Recognition of the copper-site surface of CopZ by an antibody Fv

A loop cysteine, lying just ahead of a helix, is the most distinctive residue of this site on the Enterococcus copper resistance protein CopZ. Every structure and every verdict on binding below comes from computation, not from experiment.

The target sequence: MEKTVEMAGLSCEGCAANVRERFEAVAGVQSVSIDLSRKTATVTSDQVVDKAALDQALADTKYKIVNELA

The starting Fv: VH: QVQLQESGPGLVKPSETLSLTCTVSGYSIEDIAYLGWIRQPPGKGLEWIGSIVDDGYTLYNPSLKTRVTISVDTSKNQFSLKLSSVTAADTAVYYCARSYDGEFADEEEDIHGFDIWGQGTMVTVSS VL: QSALTQPPSASGSPGQSVTISCTGTSSNIGGYSFVSWYQQHPGKAPKLMIYEDSKRPSGVPDRFSGSKSGNTASLTVSGLQAEDEADYYCSSWDRNYGGVFGGGTKLTVL

Predicted structure:
Amino acid sequence: MEKTVEMAGLSCEGCAANVRERFEAVAGVQSVSIDLSRKTATVTSDQVVDKAALDQALADTKYKIVNELA
Amino acid sequence: QVQLQESGPGLVKPSETLSLTCTVSGYSIEDIAYLGWIRQPPGKGLEWIGSIVDDGYTLYNPSLKTRVTISVDTSKNQFSLKLSSVTAADTAVYYCARSYDGEFADEEEDIHGFDIWGQGTMVTVSS
Amino acid sequence: QSALTQPPSASGSPGQSVTISCTGTSSNIGGYSFVSWYQQHPGKAPKLMIYEDSKRPSGVPDRFSGSKSGNTASLTVSGLQAEDEADYYCSSWDRNYGGVFGGGTKLTVL
């Protein structure tokens, strides 16, 4: 399964690494790909991962999901 | 005009802790996108040590991770490097550098690379 | 530890063009991580010449250009001048190792 989200606050490679690490810790997530030029994160998983679980992984950060994409 | 300046002891004994400070002027580190430490052994290439981003999230080179701490002091507009248990292999020129945040420079575009570097400070590990 | 491979040296005559390659893997350049290029003169700090694969910071002349295809990035220096003689490093972000640099290329202007 794949879910792509559009992000706010992704300003650098270190920001991308932080988000990737946080999303990879969400249950069922197998891998995360960050496209820094498009400000998107693509989450590959073996189970359904909803936006709320990803939002919770970002709860104490400046990073926000602003859209769910295909 | 943004400037970075490294400071600290140039000579450190083996097994002790290397401690460096980078003083930032012309830019508030509270507006950090990415601040990093990079080193270069004499006659050799560049090696990323680690970085600190926006909210204090630190990233370290895995080969150094157990010995490295990077921290910020916003009241002094400084960030620092501590490298513990040093050996002769840690002898290098140490640079601090920043990655540009587009919001600060009124261009609306981040620069994804180290655009400002300090002049570097040589640290020798010797008994 | 570096996953980025550069030729150790390159050379060209004044006015000519030289291209320096930087080859990585799917965990860095091939995984769409940005590539940056740094110029370093002896005894000096590195200077950013290219970021985001092909963009130039303000003050870098347009005779420096960057490109990326697959696992390989390239820096092209056209209209070579004596002051271009320096070491050149590519850099990217590796999924496993974080920031990585190539081994450097010594550019000689003949």
């Amino acid at each position: 399964m794949e879910k792509t989200v559009e992000m706010a606050g992704l300003s650098c490679e270190g920001c991308a690494a932080n988000v990737r690490e946080r999303f990879e810790a969400v249950a069922g997530v197998q891998s995360v790909s960050i496209d820094l030029s498009r400000k998107t994160a693509t989450v590959t998983s073996d189970q359904v991962v909803d936006k709320a679980a990803l939002d919770q992984a970002l709860a104490d950060t400046k990073y926000k999901i602003v859209n769910e994409l295909a | 005009q943004v400037q970075l300046q490294e400071s600290g002891p140039g000579l450190v004994k083996p097994s002790e802790t290397l401690s460096l400070t980078c003083t930032v002027s012309g830019y508030s580190i509270e507006d950090i996108a990415y601040l990093g430490w990079i080193r270069q052994p004499p006659g050799k290439g560049l090696e990323w040590i680690g970085s600190i981003v926006d909210d204090g999230y630190t990233l370290y080179n895995p080969s150094l991770k157990t010995r490295v701490t990077i921290s910020v002091d916003t009241s002094k507009n400084q960030f620092s490097l501590k490298l513990s248990s040093v050996t002769a292999a840690d002898t290098a020129v140490y640079y601090c550098a920043r990655s540009y945040d587009g919001e600060f420079a009124d261009e609306e575009e981040d620069i994804h690379g180290f655009d400002i570097w300090g002049q570097g400070t040589m640290v020798t590990v010797s008994s | 530890q570096s996953a980025l491979t550069q030729p150790p040296s390159a050379s060209g005559s004044p006015g000519q063009s030289v291209t320096i390659s930087c080859t990585g893997t799917s965990s860095n350049i091939g995984g769409y991580s940005f590539v940056s290029w740094y110029q370093q003169h002896p005894g000096k700090a590195p200077k950013l010449m290219i970021y985001e694969d092909s963009k130039r910071p303000s003050g870098v002349p347009d005779r420096f250009s960057g490109s990326k295809s697959g696992n390989t990035a390239s820096l092209t220096v056209s209209g070579l001048q004596a002051e271009d003689e320096a070491d050149y490093y590519c850099s990217s972000w590796d999924r496993n190792y974080g920031g990585v640099f190539g081994g450097g290329t010594k550019l000689t202007v003949l």

Numbering runs sequentially along each chain. H: and L: mark the heavy and light chains, and unprefixed residues belong to the target. The cysteine, Cys12, follows Leu10 and Ser11 and leads into a helix bearing Glu13, Gly14, Ala17, Asn18, Arg20 and Glu21. The stretch from Val32 to Lys39 and the loop containing Lys62 and Tyr63 complete the site. Each variant is built on, and compared with, the best design so far, the incumbent.

The variant H:Y34E/H:H112Y is predicted to stabilize the complex and becomes the incumbent. In CDR-H1, H:Tyr34 lies against Cys12 and Gly14; glutamate keeps the cysteine contact and hydrogen-bonds to the Gly14 backbone, as suits a carboxylate near the start of a helix. In CDR-H3, H:His112 touches Cys12 and Leu36 and bonds to the Ser11 backbone. The longer tyrosine covers all three and bonds instead to Lys39 and the Leu10 backbone. H:Ala33 also meets Cys12, and L:Tyr32 meets Asp35. Either mutation could supply the gain.

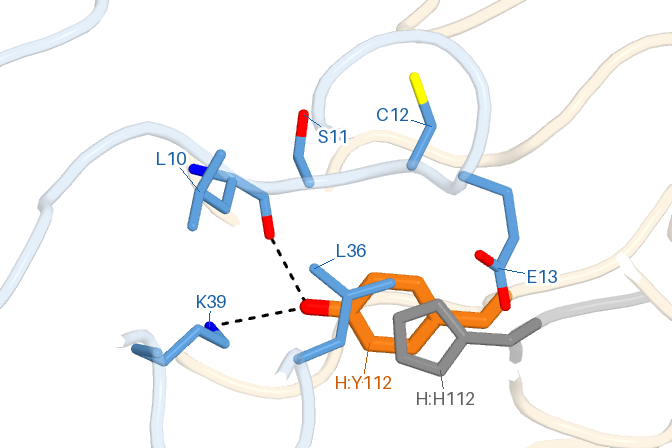
H:H112Y beside Ser11, Cys12, Leu36 and Lys39, with the old side chain gray, the new one orange and target residues blue. Here and below, any dashes link polar atoms that lie close in one sampled model; the text follows the consensus of the predictions, so the two can differ.

H:Y57R/H:L59V, in CDR-H2, is predicted to be deleterious. H:Tyr57 rests on Asn18 and Glu21 and hydrogen-bonds to the latter. Arginine retains only Asn18 and brings its positive charge close to Arg22, while valine merely grazes Gly14 where H:Leu59 meets both Gly14 and Ala17. Repulsion and the lost bond are plausible causes, though the mutations are not separated.

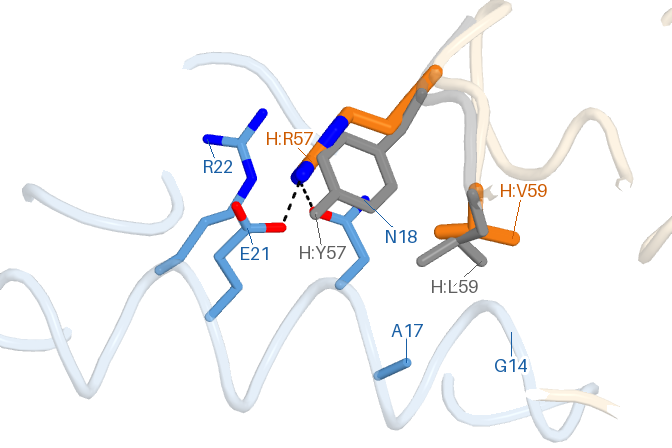
H:Y57R/H:L59V with Gly14, Ala17, Asn18, Glu21 and Arg22.

For H:E103Y the predicted effect is neutral, and the incumbent stays. Neither glutamate nor tyrosine at this CDR-H3 position makes lasting contact with the target, so the exchange of a charge for a ring has no evident partner to affect.

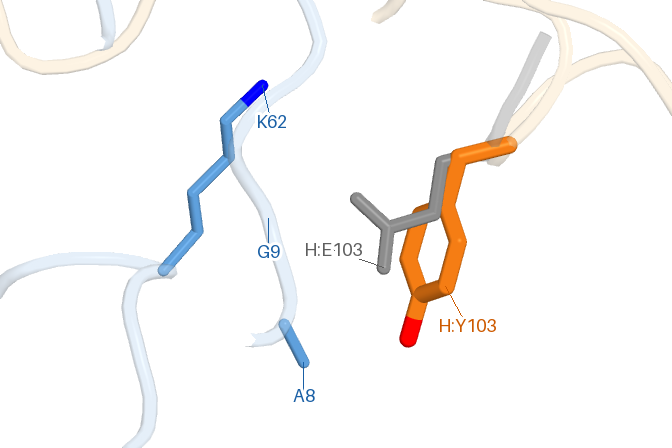
H:E103Y with Ala8, Gly9 and Lys62.

H:D110Q/H:Y112S is predicted to destabilize the complex. H:Asp110, in CDR-H3, sits against Ser11 and forms a salt bridge with Lys39, which uncharged glutamine reduces to a hydrogen bond. Serine at H:112 only brushes Ser11, giving up the tyrosine's hydrogen bonds and its cover of Cys12 and Leu36. L:Arg95 also loses a backbone hydrogen bond with Arg20. Both charge pairing and bulk are removed, and either may matter.

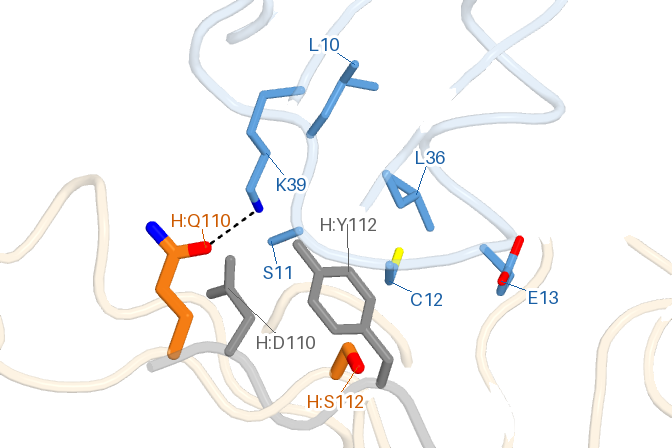
H:D110Q/H:Y112S with Ser11, Cys12, Leu36 and Lys39.

The CDR-H2 pair H:D55L/H:Y57K is predicted to be neutral and is not retained. Leucine abandons the hydrogen bond from H:Asp55 to Asn18 and finds no steady partner. Lysine keeps the tyrosine's contact with Asn18 and forms a salt bridge to Glu21, without the approach to Arg22 seen with arginine. The new ion pair may offset the lost bond, or both changes may matter little here.

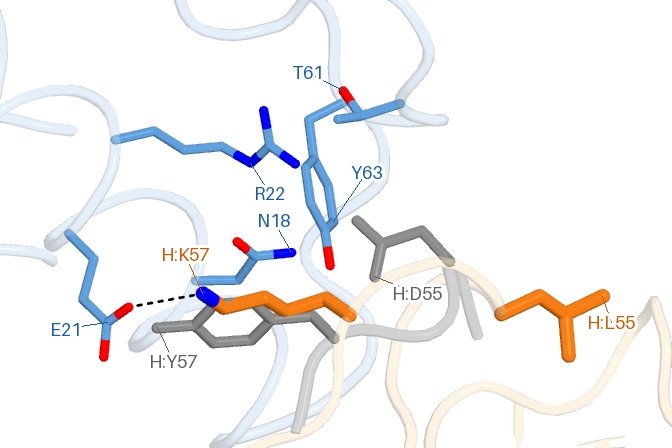
H:D55L/H:Y57K with Asn18, Glu21, Arg22 and Tyr63.

With H:Y112D/L:R95S, the prediction is strongly deleterious. The mutations remove the ring that spans Ser11, Cys12 and Leu36, along with the CDR-L3 arginine that lies against Arg20. The variant cannot be placed reliably on the target, so its contacts cannot be read. A short, charged aspartate is probably a poor substitute on this partly nonpolar patch, but the light-chain mutation may contribute.

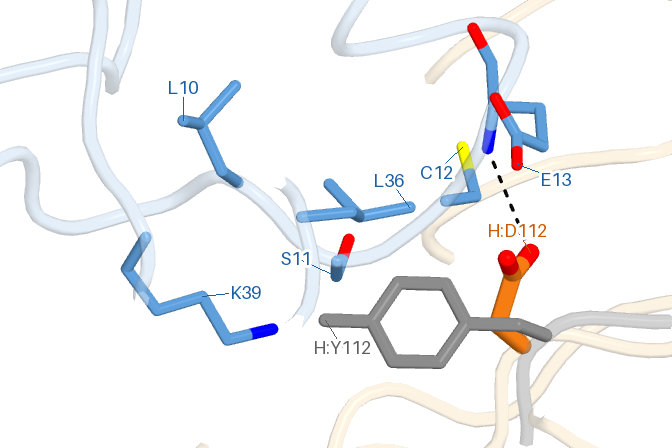
H:Y112D with Ser11, Cys12, Leu36 and Lys39.

H:Y112I alone is predicted to be neutral, leaving tyrosine in the incumbent. Isoleucine cannot make the hydrogen bonds to Leu10 and Lys39, but it still fits against Ser11, Cys12 and Leu36 and adds Glu13. In this background, close nonpolar contact apparently serves about as well as a hydrogen-bonding ring.

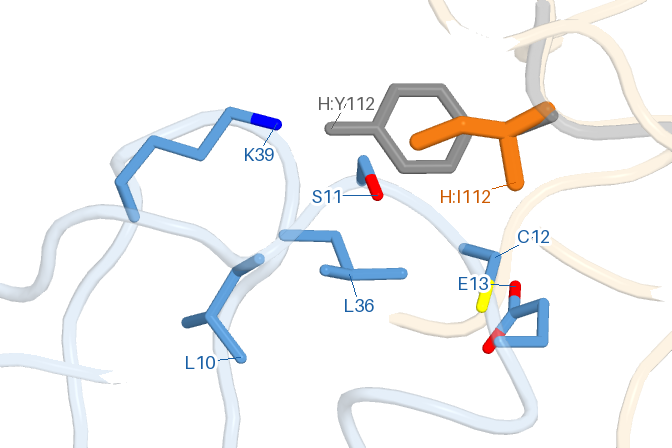
H:Y112I with Ser11, Cys12, Glu13 and Leu36.

H:G113A/L:F34I is predicted to be beneficial, and both mutations are carried forward. H:113 has no stable target contact as either glycine or alanine. In CDR-L1, L:Phe34 touches Leu36 and Ser37 and makes a backbone hydrogen bond with Glu13, whereas isoleucine keeps only Leu36. L:Trp93 loses Gly14, but H:Tyr112 gains a bond to the Leu36 backbone and L:Glu52 one to Ser37. The smaller side chain may let these neighbors settle, or alanine may stiffen CDR-H3.

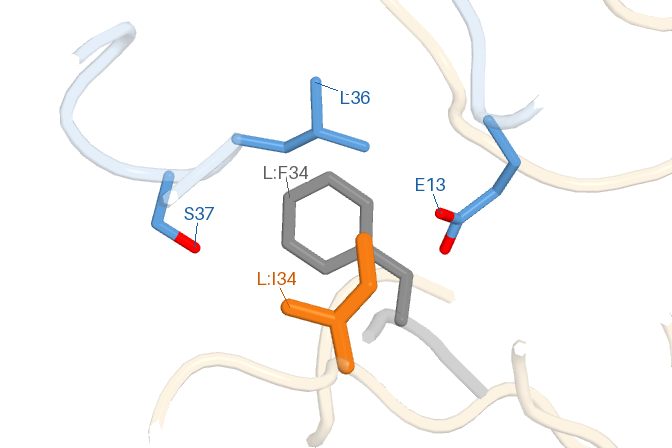
L:F34I with Glu13, Leu36 and Ser37.

Next, H:L59N is predicted to stabilize the complex and joins the incumbent. Leucine here lies against Gly14, while asparagine only skims Gly14 and Ala17. Elsewhere L:Tyr32 gains contact with Ile34. The local contacts do not explain the result, although they suggest that close contact from H:59 is dispensable.

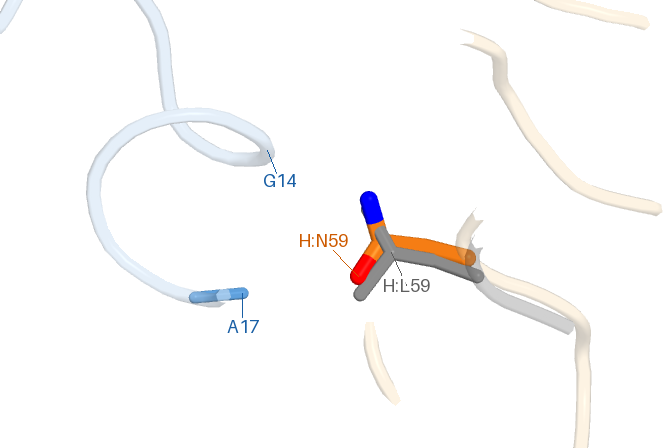
H:L59N with Gly14 and Ala17.

H:Y112F/L:R95I is predicted to be deleterious. Phenylalanine still covers Ser11, Cys12 and Leu36 and touches Lys39, but it loses the hydrogen bonds to Lys39 and the Leu10 and Leu36 backbones. Isoleucine at L:95 relieves the closeness of like charges with Arg20, yet forfeits the arginine's bond to the Val32 backbone. L:Tyr32 also leaves Ile34. Since H:Y112I was tolerated earlier, the missing hydroxyl need not be the cause.

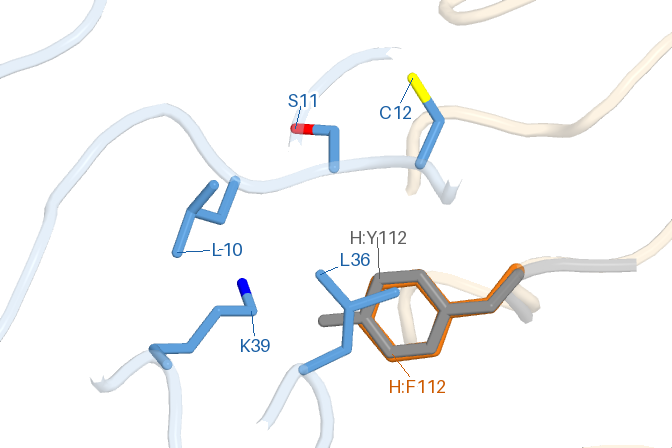
H:Y112F with Leu10, Cys12, Leu36 and Lys39.

H:Y112L/L:I34L is predicted to destabilize the complex severely. Leucine at H:112 retains Ser11 and Leu36 but loses Cys12 and the tyrosine's hydrogen bonds. At L:34, the isoleucine's firm contact with Leu36 gives way to glancing ones with Glu13, Leu36 and Ser37. Leucine branches farther from the backbone than isoleucine, so shape may matter beyond hydrophobicity at one or both positions.

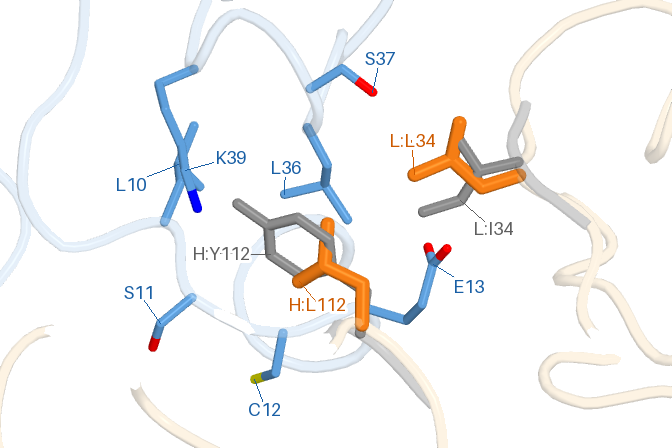
H:Y112L/L:I34L with Ser11, Cys12, Leu36 and Ser37.

H:D55L, now on its own, is predicted to be strongly deleterious. In this incumbent H:Asp55 hydrogen-bonds to Tyr63 as well as Asn18, and leucine engages neither. H:Asp54 picks up Tyr63, but H:Tyr112 loses its Leu10 bond and L:Tyr32 its Ile34 contact. The earlier neutral result may reflect compensation by H:Lys57, or the aspartate's smaller role in that background.

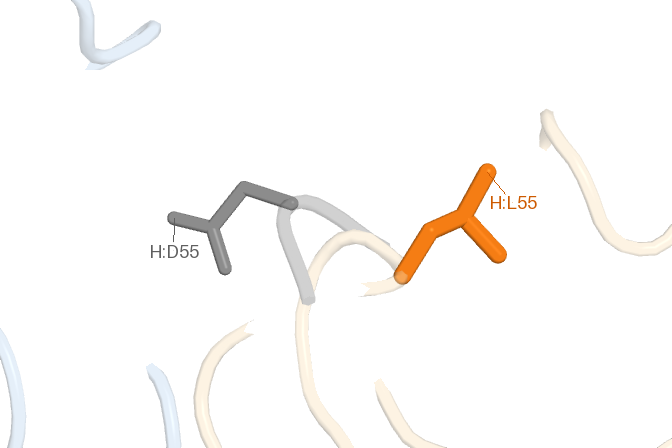
H:D55L, with the old binder laid onto the new pose and no target residue near enough to be drawn.

Repeated on the present incumbent, H:E103Y is predicted to be deleterious. Again neither side chain holds a steady contact, but this time L:Tyr32 slips away from Ser33 and Ile34. An indirect shift in the pose is possible; nothing at the mutated position accounts for the loss.

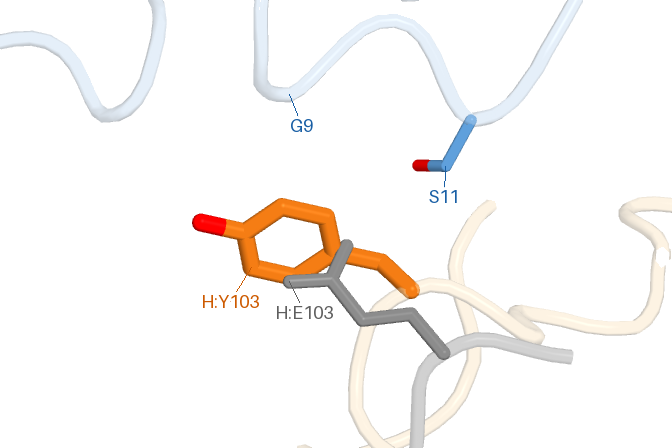
H:E103Y with Gly9 and Ser11.

For H:D55F, the prediction is a large destabilization. The ring finds Lys62 but cannot replace the aspartate's hydrogen bonds to Asn18 and Tyr63. As with leucine, the distant Leu10 bond and Ile34 contact disappear, and L:Arg95 also moves away from Arg20. Together these single mutations suggest that polar anchoring at H:55 helps to position this incumbent.

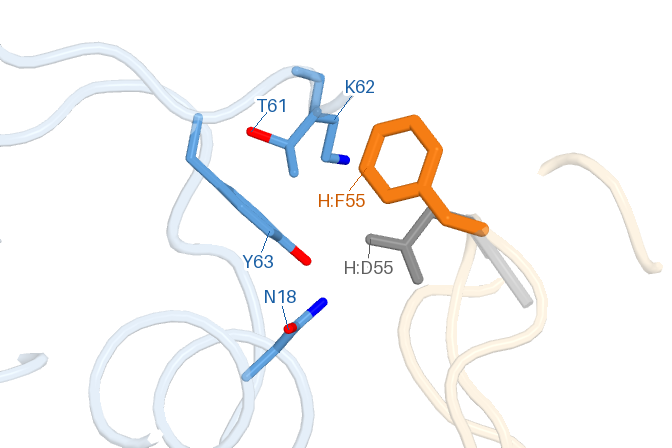
H:D55F with Asn18, Lys62 and Tyr63.

H:D110P/L:E52F is predicted to be deleterious. Proline stays against Ser11 but has no charge to offer Lys39. In CDR-L2, phenylalanine still touches Ser37 but lacks the glutamate's hydrogen bond to it. H:Tyr112 loses its bonds to Leu36 and Lys39, and H:Ala33 leaves Cys12. Each mutation keeps proximity while discarding a polar interaction, which probably underlies the combined cost.

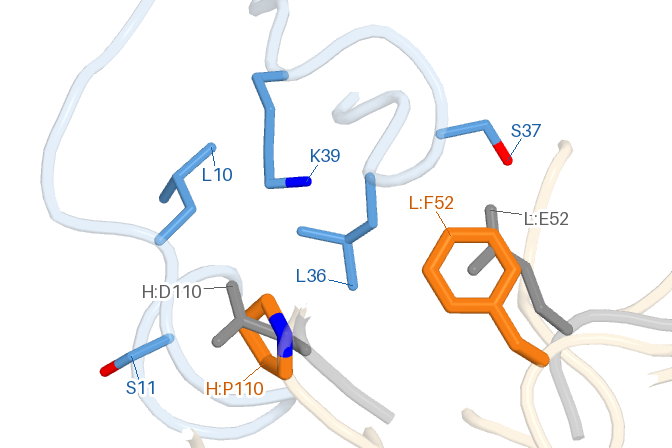
H:D110P/L:E52F with Ser11, Leu36, Ser37 and Lys39.

H:D110Y/H:Y112M is predicted to destabilize the complex greatly. Tyrosine at H:110 keeps Ser11 without the Lys39 salt bridge. Methionine reaches Ser11, Leu36 and Lys39, but misses Cys12 and makes none of the former hydrogen bonds. H:Val53 also loses Cys12, H:Ala33 loses Ser11, and L:Tyr32 loses Ser33. The hold on the cysteine loop appears to loosen, with neither mutation singled out.

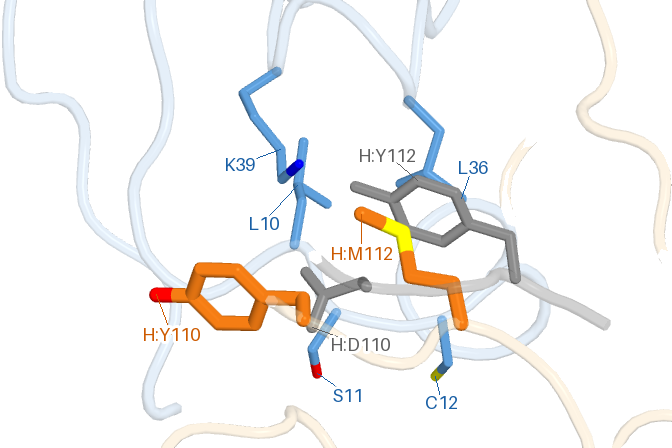
H:D110Y/H:Y112M with Ser11, Cys12, Leu36 and Lys39.

The best design overall carries H:Y34E/H:L59N/H:H112Y/H:G113A/L:F34I. It is predicted to bind far better than the starting Fv, and its interface is modelled with confidence.

The final sequence: VH: QVQLQESGPGLVKPSETLSLTCTVSGYSIEDIAELGWIRQPPGKGLEWIGSIVDDGYTNYNPSLKTRVTISVDTSKNQFSLKLSSVTAADTAVYYCARSYDGEFADEEEDIYAFDIWGQGTMVTVSS VL: QSALTQPPSASGSPGQSVTISCTGTSSNIGGYSIVSWYQQHPGKAPKLMIYEDSKRPSGVPDRFSGSKSGNTASLTVSGLQAEDEADYYCSSWDRNYGGVFGGGTKLTVL

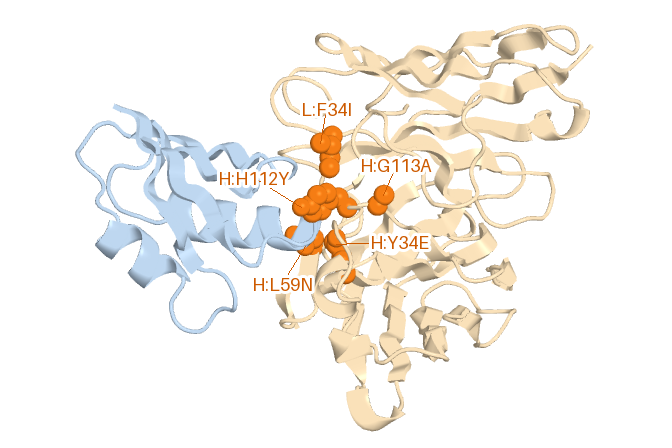
The final complex, with the target pale blue, the binder pale orange and side chains that differ from the start as orange spheres.

The predictions favor a binder that closely surrounds Cys12, here with H:Ala33, H:Glu34, H:Val53 and H:Tyr112, the glutamate also bonding to the Gly14 backbone. H:112 is best served by a side chain that spans Ser11, Cys12 and Leu36. Tyrosine does so with added hydrogen bonds, and isoleucine matches it in an earlier background. Variants with serine, aspartate, leucine or methionine there fare worse, although each carries a second mutation.

Around this center the predictions favor matched polar partners. The clearest case is H:Asp55 for Asn18 and Tyr63, where nonpolar replacements should be avoided in the final background. Paired mutations give weaker support to acidic residues at H:110 for Lys39 and L:52 for Ser37, a hydrogen-bond donor at H:57 for Glu21 that keeps positive charge away from Arg22, and isoleucine at L:34 against Leu36. Asparagine is preferred to leucine at H:59, and glutamate is best kept at H:103, although direct contacts explain neither preference.